The target is a Cro/Cl family transcriptional regulator from Pseudomonadota.

Target sequence: MSNVNQVIDKAVSIVGSKSALANKLNITKQAVHNWYLASKVPAERCLEIEELTNGAVTCEQLRPDLNWSILRSTSDA

Starting design, an antibody heavy-chain and light-chain variable pair, each chain numbered sequentially from its first residue: VH: QVQLVESGPGRVKPSQTLSLTCTVSGDSISSGGYWWNWIRQPAGKELEWIGRIAVDDVTKYNPSLKSRVTISVDRSKNEFSLTLNSVTAADTAVYFCGRSTFDTSRLYWGQGTLVTVSS VL: AIQMTQSPSTLSASVGDRVTITCRASQDVGDDLAWYQQKPGKAPKLLIYDTTNLESGVPTRFSGSGSGTEFTLTISSLQPDDFASYYCQQEYEGTTFGRGTKVEIK

The predicted pose of the binder on its target:
Amino acid sequence: MSNVNQVIDKAVSIVGSKSALANKLNITKQAVHNWYLASKVPAERCLEIEELTNGAVTCEQLRPDLNWSILRSTSDA
Amino acid sequence: QVQLVESGPGRVKPSQTLSLTCTVSGDSISSGGYWWNWIRQPAGKELEWIGRIAVDDVTKYNPSLKSRVTISVDRSKNEFSLTLNSVTAADTAVYFCGRSTFDTSRLYWGQGTLVTVSS
Amino acid sequence: AIQMTQSPSTLSASVGDRVTITCRASQDVGDDLAWYQQKPGKAPKLLIYDTTNLESGVPTRFSGSGSGTEFTLTISSLQPDDFASYYCQQEYEGTTFGRGTKVEIK
């Protein structure tokens, strides 16, 4: 629970601000603040955040309760 | 409450490296959610942001100074530091350290320290 | 980088005057705008954060308004303690200060 807020902080530090993160996601600053209050990031935002941070913040870190393994399988298989 | 105190030499010779330390007390630099900033102001002139660091070592520097600047954190001493290379007389200023938060445009300032660049 | 254009650079006023200082950002900074007061030989003191929020202990004669690219600091009735320099600051992306406004006694 509190661990997720530290992961959100890392995403914010990389992107530059809560406002910049909200802007890049096309959401409000309040929506980002609400993630802190809930200690939870919507699943669809996890992919966008991983991309924005060039993988420094991962979907597994943001939502450890979900299975992300389909995204990690090799396309050669 | 939180206090920030700048320390370092008051005089640096041209072409040498300026090094300053900000000692943080009343709060832990490791807490997260803060930017640790350096700002300077030449006498009677504009405030100039130098750069910032977060506890995870993510930095951002003023593009005009980026080639000469390094900011670092020493978590064990509760300090953060500025290194500015190849100084000239134009780098003479009062140097401030400052704390800001990730979620508000709120900068809490140290008292500042004068650094003079002269031969 | 985001440029902050602050005006006027100098303003002469009398006690009791309404004083208005403006800042224009070169791009949309949302509400990530602060105002600071600085007296000679001292560190800047926060007045307004996030465009409109008065910092604790700051007199209510100070107010901020605006959004996006245009911002205003207003002193509704100037007091002797208010003769100082004022700076705006954006923190949307990095940090940029306006060049300052010196408020002088007329």

The structures and binding outcomes in these notes all come from computation; none has been measured in a laboratory.

The first step makes two mutations: heavy-chain Phe102 to Tyr, in CDR-H3, and light-chain Tyr92 to Trp, in CDR-L3. The pair is predicted to bind far worse, and the starting design remains the baseline. Before the change, Phe102 lies against the target's Asp9, Val12 and Ser13. Tyr92 touches the target's Ser19 and Ala20, hydrogen-bonds to Asn23, and reaches Ser17 through its own backbone. With both mutations in place, the model offers no binding pose it trusts. One possible reason is that Trp is bulkier than Tyr and crowds the light-chain site, but the two changes are not separated.

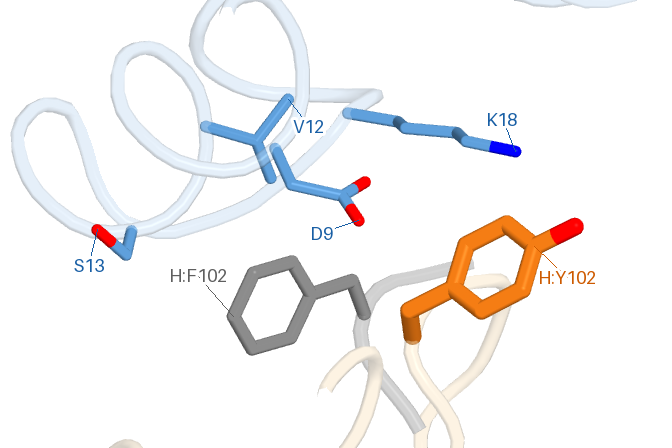
Heavy-chain Phe102 to Tyr, with the old side chain in gray, the new one in orange and the target's Asp9, Val12, Ser13 and Lys18 in blue; the variant is laid onto the earlier design's pose. These views use one predicted model apiece and draw its polar contacts as dashes; the text counts only contacts that most of the models share.

The second step pairs heavy-chain Gly32 to Ile, in CDR-H1, with heavy-chain Asp56 to Ser, in CDR-H2. Predicted binding is improved, and both mutations carry forward into a new baseline. Gly32 makes only marginal contact with the target's Asp9, whereas Ile32 rests against Asn5, Gln6 and Asp9. At position 56, Ser keeps the hydrogen bond to the target's Ser13 that Asp made, and adds contact with Lys10. The gain may come largely from the surface that Ile supplies where Gly has no side chain, though the step does not isolate it.

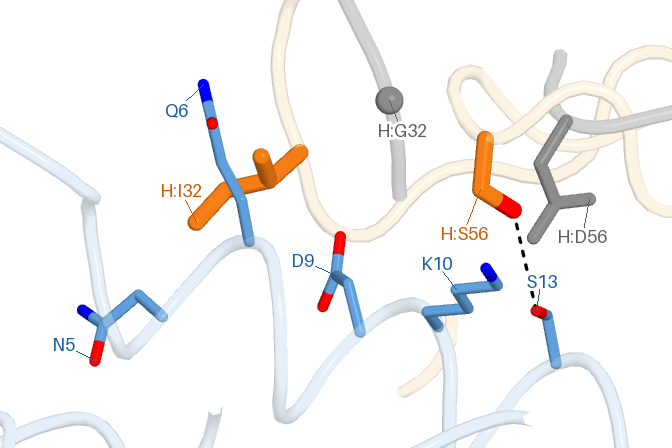
Heavy-chain Gly32 to Ile and Asp56 to Ser, with the target's Asn5, Gln6, Asp9, Lys10 and Ser13.

Next come heavy-chain Gly33 to Lys, in CDR-H1, and light-chain Tyr92 to His. Predicted binding is much reduced, so the baseline stands. Gly33 uses its backbone to hydrogen-bond to the target's Asp9, and Tyr92 makes the Ser17, Ser19, Ala20 and Asn23 contacts already described. Neither residue can be placed reliably afterwards. A long Lys side chain where there was none may simply be hard to accommodate.

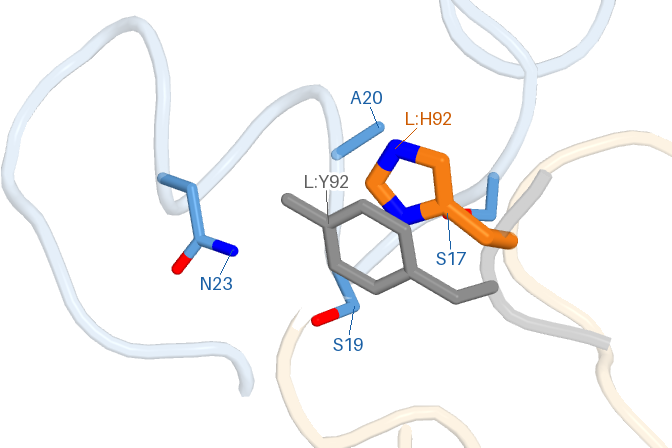
Light-chain Tyr92 to His, with the target's Ser17, Ser19, Ala20 and Asn23.

The fourth step changes heavy-chain Ser56 to Arg and light-chain Asp31 to Asn, the latter in CDR-L1. This variant, too, is predicted to bind far worse, and the baseline is kept. Ser56 sits against the target's Lys10 and hydrogen-bonds to Ser13; Asp31 forms a salt bridge with the target's Lys29. The prediction for the double mutant yields no dependable pose. Arg is much larger than Ser, which may be too much for this spot, but the Asn mutation shares the result.

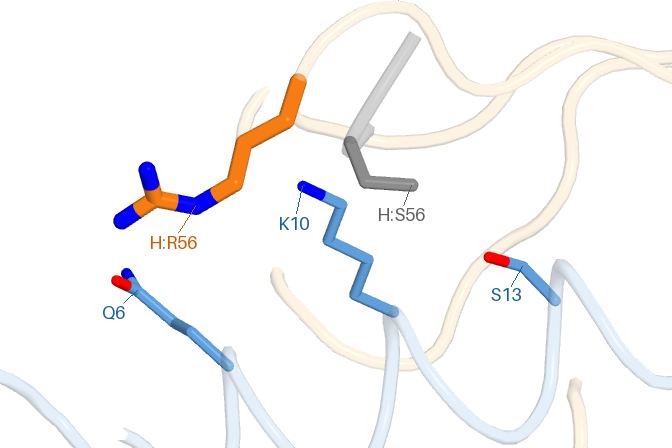
Heavy-chain Ser56 to Arg, with the target's Gln6, Lys10 and Ser13; the variant is laid onto the earlier design's pose.

Step five combines three heavy-chain mutations: Ile32 to Gln, Val58 to Gln in CDR-H2, and Phe102 to Tyr. Predicted binding is again far worse, and nothing is carried forward. In the baseline, Ile32 covers the target's Asn5, Gln6 and Asp9, Val58 touches Ser13 and Ile14, and Phe102 lies against Asp9, Val12, Ser13 and Lys18. None of these contacts can be read with confidence in the variant. Exchanging two hydrophobic side chains for polar Gln is a likely contributor, though no single mutation can be blamed.

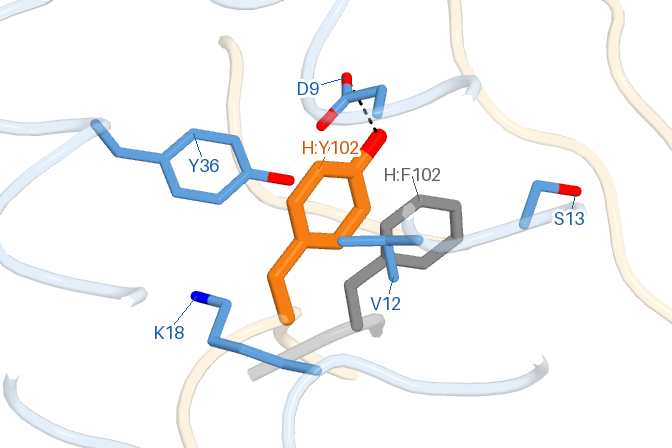
Heavy-chain Phe102 to Tyr, with the target's Asp9, Val12, Ser13, Lys18 and Tyr36.

In step six the mutations are heavy-chain Gly33 to His, light-chain Asp32 to Gln in CDR-L1, and light-chain Tyr92 to Thr. The trio is predicted to bind worse, and the baseline does not move. This time the contacts can be compared. His33 keeps the backbone hydrogen bond to the target's Asp9, adds another to the same residue and touches Tyr36, while heavy-chain Trp35 gains contact with Gly16. On the light chain, Asp32 gives up a hydrogen bond to the target's Ser19 and a salt bridge with Lys29; Gln32 only rests on Ser19. Thr92 keeps little more than a graze of Gly16 and Ser17. The light-chain losses probably outweigh the heavy-chain gains, since neutral Gln cannot pair with Lys29 by charge.

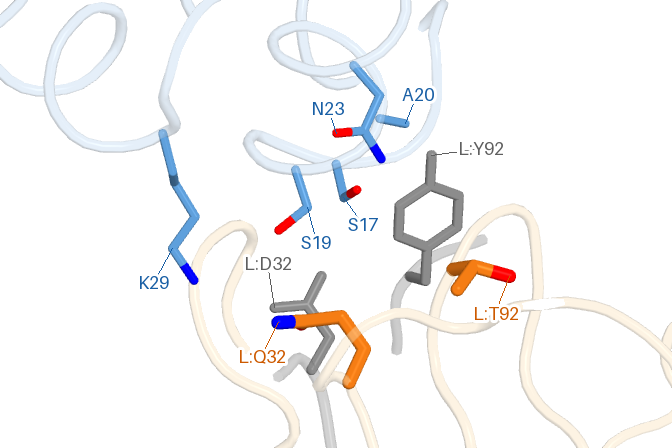
Light-chain Tyr92 to Thr and Asp32 to Gln, with the target's Ser17, Ser19, Ala20, Asn23 and Lys29.

Step seven joins heavy-chain Gly33 to Thr with heavy-chain Ser56 to Glu. Predicted binding falls sharply, and the baseline stays. Gly33 has its backbone hydrogen bond to the target's Asp9, and Ser56 its contacts with Lys10 and Ser13. On charge alone, Glu near Lys10 looks attractive, yet the model finds no convincing pose. Added bulk at both positions may be the trouble; the contacts cannot settle it.

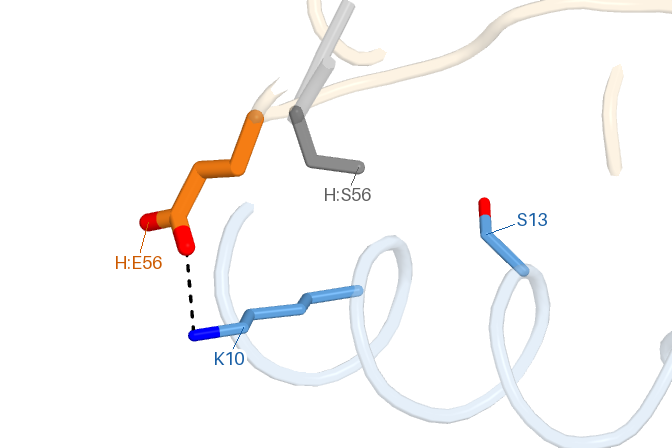
Heavy-chain Ser56 to Glu, with the target's Lys10 and Ser13.

The eighth step brings heavy-chain Phe102 to Gln, light-chain Asp31 to Gly, and light-chain Glu91 to Asp in CDR-L3. It is predicted to bind better, and all three mutations join the baseline. Gln102 swaps Phe's broad contact for hydrogen bonds to the target's Asp9 and Ser13. Gly31 loses the salt bridge with Lys29, while residue 91 only brushes Ser17 both before and after. Elsewhere, heavy-chain Trp35 gains a hydrogen bond to the target's Ser13 and contacts with Gly16 and Ser17, while heavy-chain Ser56 loses its hydrogen bond to Ser13. Which mutation helps is not yet clear.

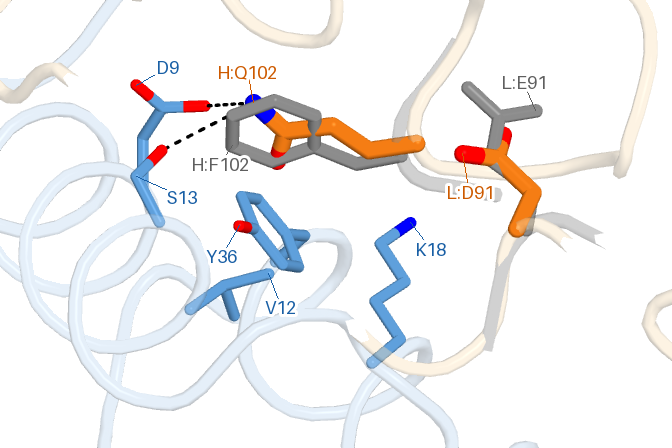
Heavy-chain Phe102 to Gln and light-chain Glu91 to Asp, with the target's Asp9, Val12, Ser13, Lys18 and Tyr36.

Step nine tests one of them by returning heavy-chain Gln102 to Phe. Predicted binding is essentially unchanged, so the baseline keeps Gln. Phe102 recovers its contacts with the target's Asp9, Val12, Ser13 and Lys18, and Ser56 regains its hydrogen bond to Ser13, but Trp35 loses the contacts it had just acquired. These exchanges seem to balance. The previous gain therefore probably owes more to the light-chain pair, Gly31 and Asp91, although their own contacts do not show why.

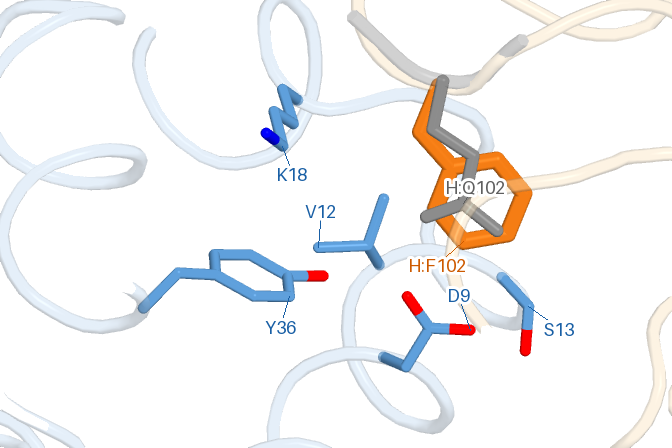
Heavy-chain Gln102 to Phe, with the target's Asp9, Val12, Ser13, Lys18 and Tyr36.

Step ten makes three heavy-chain mutations: Arg52 to Lys and Ser56 to Ile, both in CDR-H2, and Asp103 to Asn, in CDR-H3. The result is predicted to bind worse, leaving the baseline in place. The Arg52 side chain hydrogen-bonds to the backbone of the target's Gly16; Lys52 has no lasting contact. Ile56 still rests against Lys10. Asn103 keeps a backbone hydrogen bond to the target's Lys29 but loses the salt bridge with Lys18, as expected when a negative charge is removed. Trp35 also drops its contacts with Ser13, Gly16 and Ser17, so the blame is shared.

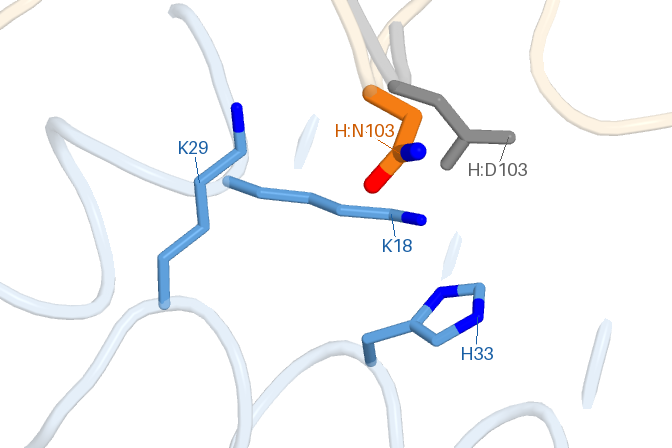
Heavy-chain Asp103 to Asn, with the target's Lys18, Lys29 and His33.

Step eleven is a single mutation, heavy-chain Gln102 to Arg. It leaves predicted binding about where it was, and the baseline is retained. Arg102 forms a salt bridge with the target's Asp9 and touches Lys18 and Tyr36. In exchange, Trp35 leaves Gly16 and Ser17 for Val12, and Asp103 loses its backbone hydrogen bond to Lys29, while Val58 gains contact with Lys10. The new charge pair is probably offset by the contacts lost around it.

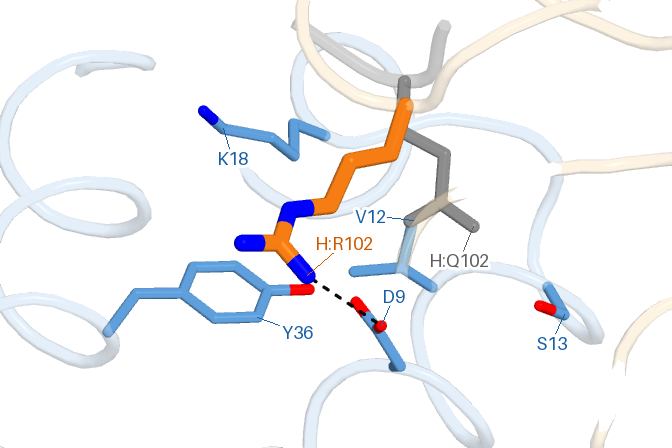
Heavy-chain Gln102 to Arg, with the target's Asp9, Val12, Ser13, Lys18 and Tyr36.

Step twelve combines heavy-chain Ile32 to Thr, heavy-chain Arg52 to His, and light-chain Tyr92 to Lys. Predicted binding is far worse, and the baseline holds. Ile32 here covers the target's Met1, Asn5, Gln6 and Asp9; Arg52 holds the Gly16 backbone; Tyr92 contacts Ser17, Ser19 and Ala20. The variant has no pose worth interpreting. Thr offers less hydrophobic surface than Ile, one plausible cause among three.

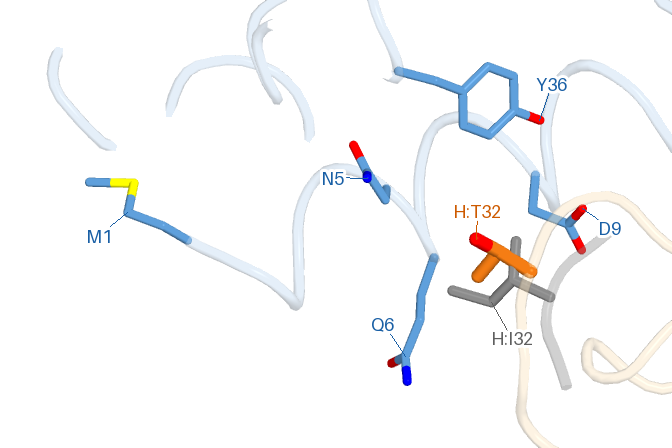
Heavy-chain Ile32 to Thr, with the target's Met1, Asn5, Gln6, Asp9 and Tyr36.

Step thirteen changes only heavy-chain Trp35 to Arg, in CDR-H1. Predicted binding is improved, and Arg35 enters the baseline. Trp35 hydrogen-bonds to the target's Ser13 and touches Gly16 and Ser17. Arg35 instead makes a salt bridge with Asp9 while still resting on Ser13. Gln102 shifts its hydrogen bonding from Asp9 to Lys18 and also touches Tyr36, and Asp103 loses its backbone hydrogen bond to Lys29. Because the mutation stands alone, the gain belongs to it, most likely through the opposite charges of Arg35 and Asp9.

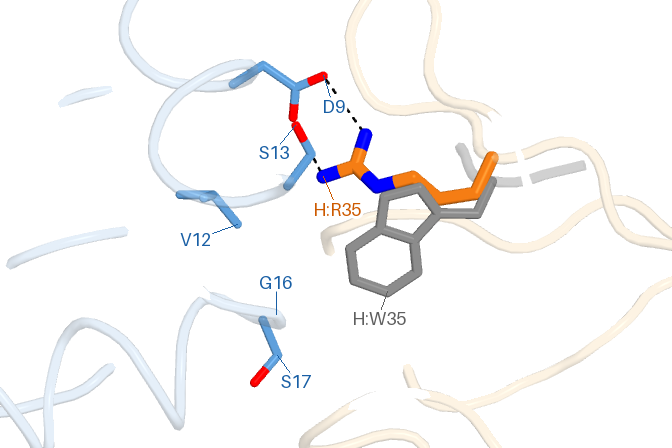
Heavy-chain Trp35 to Arg, with the target's Asp9, Val12, Ser13, Gly16 and Ser17.

Step fourteen pairs heavy-chain Thr101 to Asp, in CDR-H3, with heavy-chain Gln102 to Phe. The prediction barely shifts, and the baseline remains. Residue 101 has no stable target contact in either form. Phe102 spreads over the target's Ile8, Asp9, Val12, Lys18 and Tyr36, and Arg35 adds a hydrogen bond to Ser13. Against that, Gly33 loses its backbone hydrogen bond to Asp9, and Ile32 trades Asn5 for Tyr36. Gains and losses again appear to cancel.

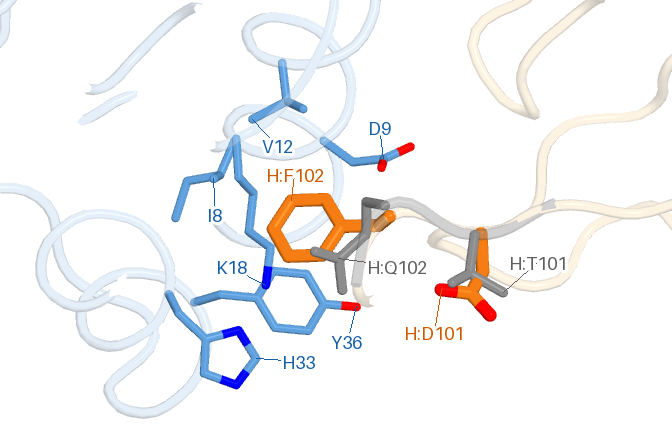
Heavy-chain Gln102 to Phe and Thr101 to Asp, with the target's Ile8, Asp9, Val12, Lys18, His33 and Tyr36.

Step fifteen makes heavy-chain Ile32 to Thr, heavy-chain Ser56 to Glu, and light-chain Tyr92 to Glu. It is predicted to bind much worse, and the baseline is untouched. The residues replaced contact the target's Asn5, Gln6 and Asp9 (Ile32), Lys10 (Ser56), and Ser17, Ser19 and Ala20 (Tyr92). No trustworthy arrangement replaces them. Putting a charged side chain where aromatic Tyr92 sat may contribute, but the three effects are entangled.

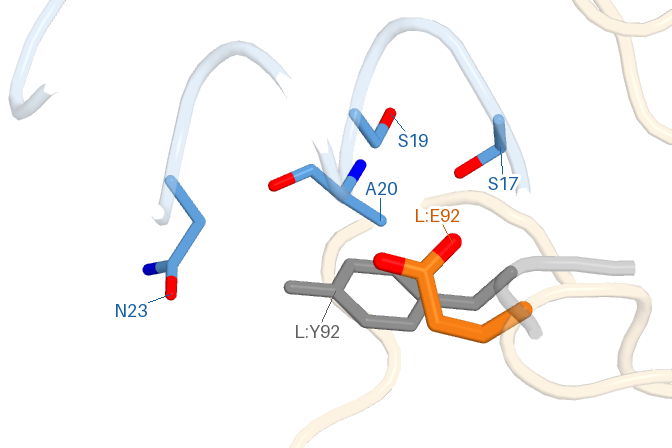
Light-chain Tyr92 to Glu, with the target's Ser17, Ser19, Ala20 and Asn23; the variant is laid onto the earlier design's pose.

Step sixteen changes heavy-chain Arg52 to Glu, heavy-chain Asp103 to Tyr, and light-chain Asp32 to Tyr. Predicted binding is far worse, and the baseline stands. The binder now sits differently on the target. Glu52 has no stable contact, and Tyr103 replaces the salt bridge with Lys18 by contacts with Ala22, Asn23, Asn26 and Ile27 and hydrogen bonds to Ser19 and Asn26. Light-chain Tyr32 lies on Lys29 and hydrogen-bonds to its backbone. Losing the negative charges that faced Lys18 and Lys29 is a reasonable explanation for part of the drop.

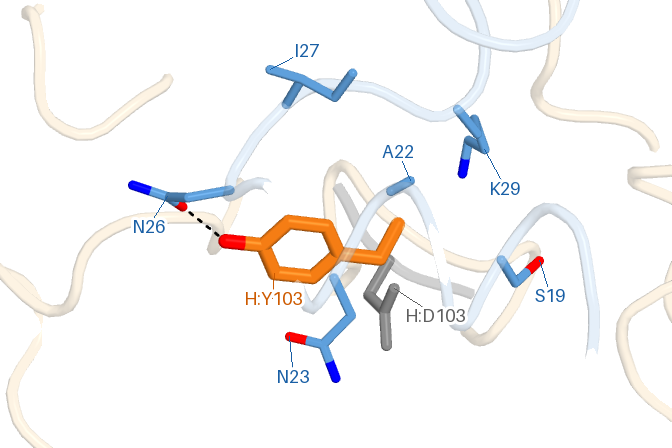
Heavy-chain Asp103 to Tyr, with the target's Ser19, Ala22, Asn23, Asn26, Ile27 and Lys29; the old binder is laid onto the new pose.

Step seventeen is light-chain Asp32 to Ser alone. This variant is predicted to bind worse, and the baseline is kept. Asp32 hydrogen-bonds to the target's Ser19 and forms a salt bridge with Lys29; Ser32 merely skims Ser19. Light-chain Glu93 gains a salt bridge with the target's Lys24 and contact with Ala20, which evidently does not compensate in the model. Ser is short and uncharged, so it cannot replace the charge pairing with Lys29.

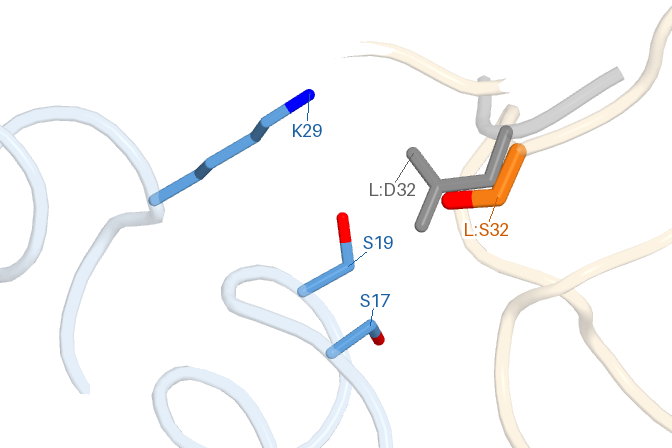
Light-chain Asp32 to Ser, with the target's Ser17, Ser19 and Lys29.

The best design is therefore the one created by Trp35 to Arg, predicted to bind far better than the start. It carries heavy-chain Ile32, Arg35, Ser56 and Gln102, and light-chain Gly31 and Asp91.

Final design: VH: QVQLVESGPGRVKPSQTLSLTCTVSGDSISSIGYRWNWIRQPAGKELEWIGRIAVSDVTKYNPSLKSRVTISVDRSKNEFSLTLNSVTAADTAVYFCGRSTQDTSRLYWGQGTLVTVSS VL: AIQMTQSPSTLSASVGDRVTITCRASQDVGGDLAWYQQKPGKAPKLLIYDTTNLESGVPTRFSGSGSGTEFTLTISSLQPDDFASYYCQQDYEGTTFGRGTKVEIK

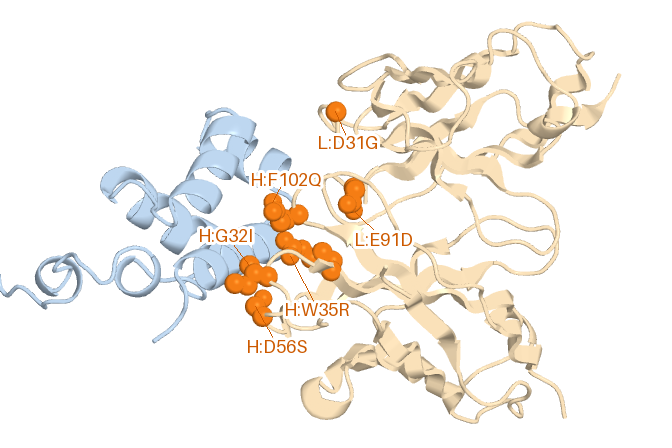
The whole final complex, with the target in pale blue, the binder in pale orange and the side chains that differ from the start as orange spheres.

What does this target want from a binder? The predictions favor matching its charges. The clearest evidence comes from single mutations: Arg at heavy-chain 35, facing the target's Asp9, and Asp at light-chain 32, facing Lys29. Heavy-chain Asp103, paired with Lys18, fits the same pattern, but its replacements were always tested in company. Not every charge counts equally: light-chain Asp31 gives way to Gly, within a combination, without a predicted penalty.

Around these pairs, the predictions favor a hydrophobic side chain at heavy-chain 32, where Ile does well and Gln and Thr appear only in poorer combinations. They also favor Tyr at light-chain 92, Arg at heavy-chain 52, Gly at heavy-chain 33 and small Ser at heavy-chain 56. Every replacement tried at these four positions from the designs carrying them came with a worse prediction, though always alongside other mutations. Val58 has the same kind of support, from one combination only.

Heavy-chain 102 is more tolerant: Phe, Gln and Arg come out nearly equal, while Tyr has appeared only in failing combinations. What to avoid, on this evidence, is removing the negative charge at light-chain 32, adding bulk at heavy-chain 33 or 56, and judging a mutation by its new contacts alone, since gains in one place are often paid for in another.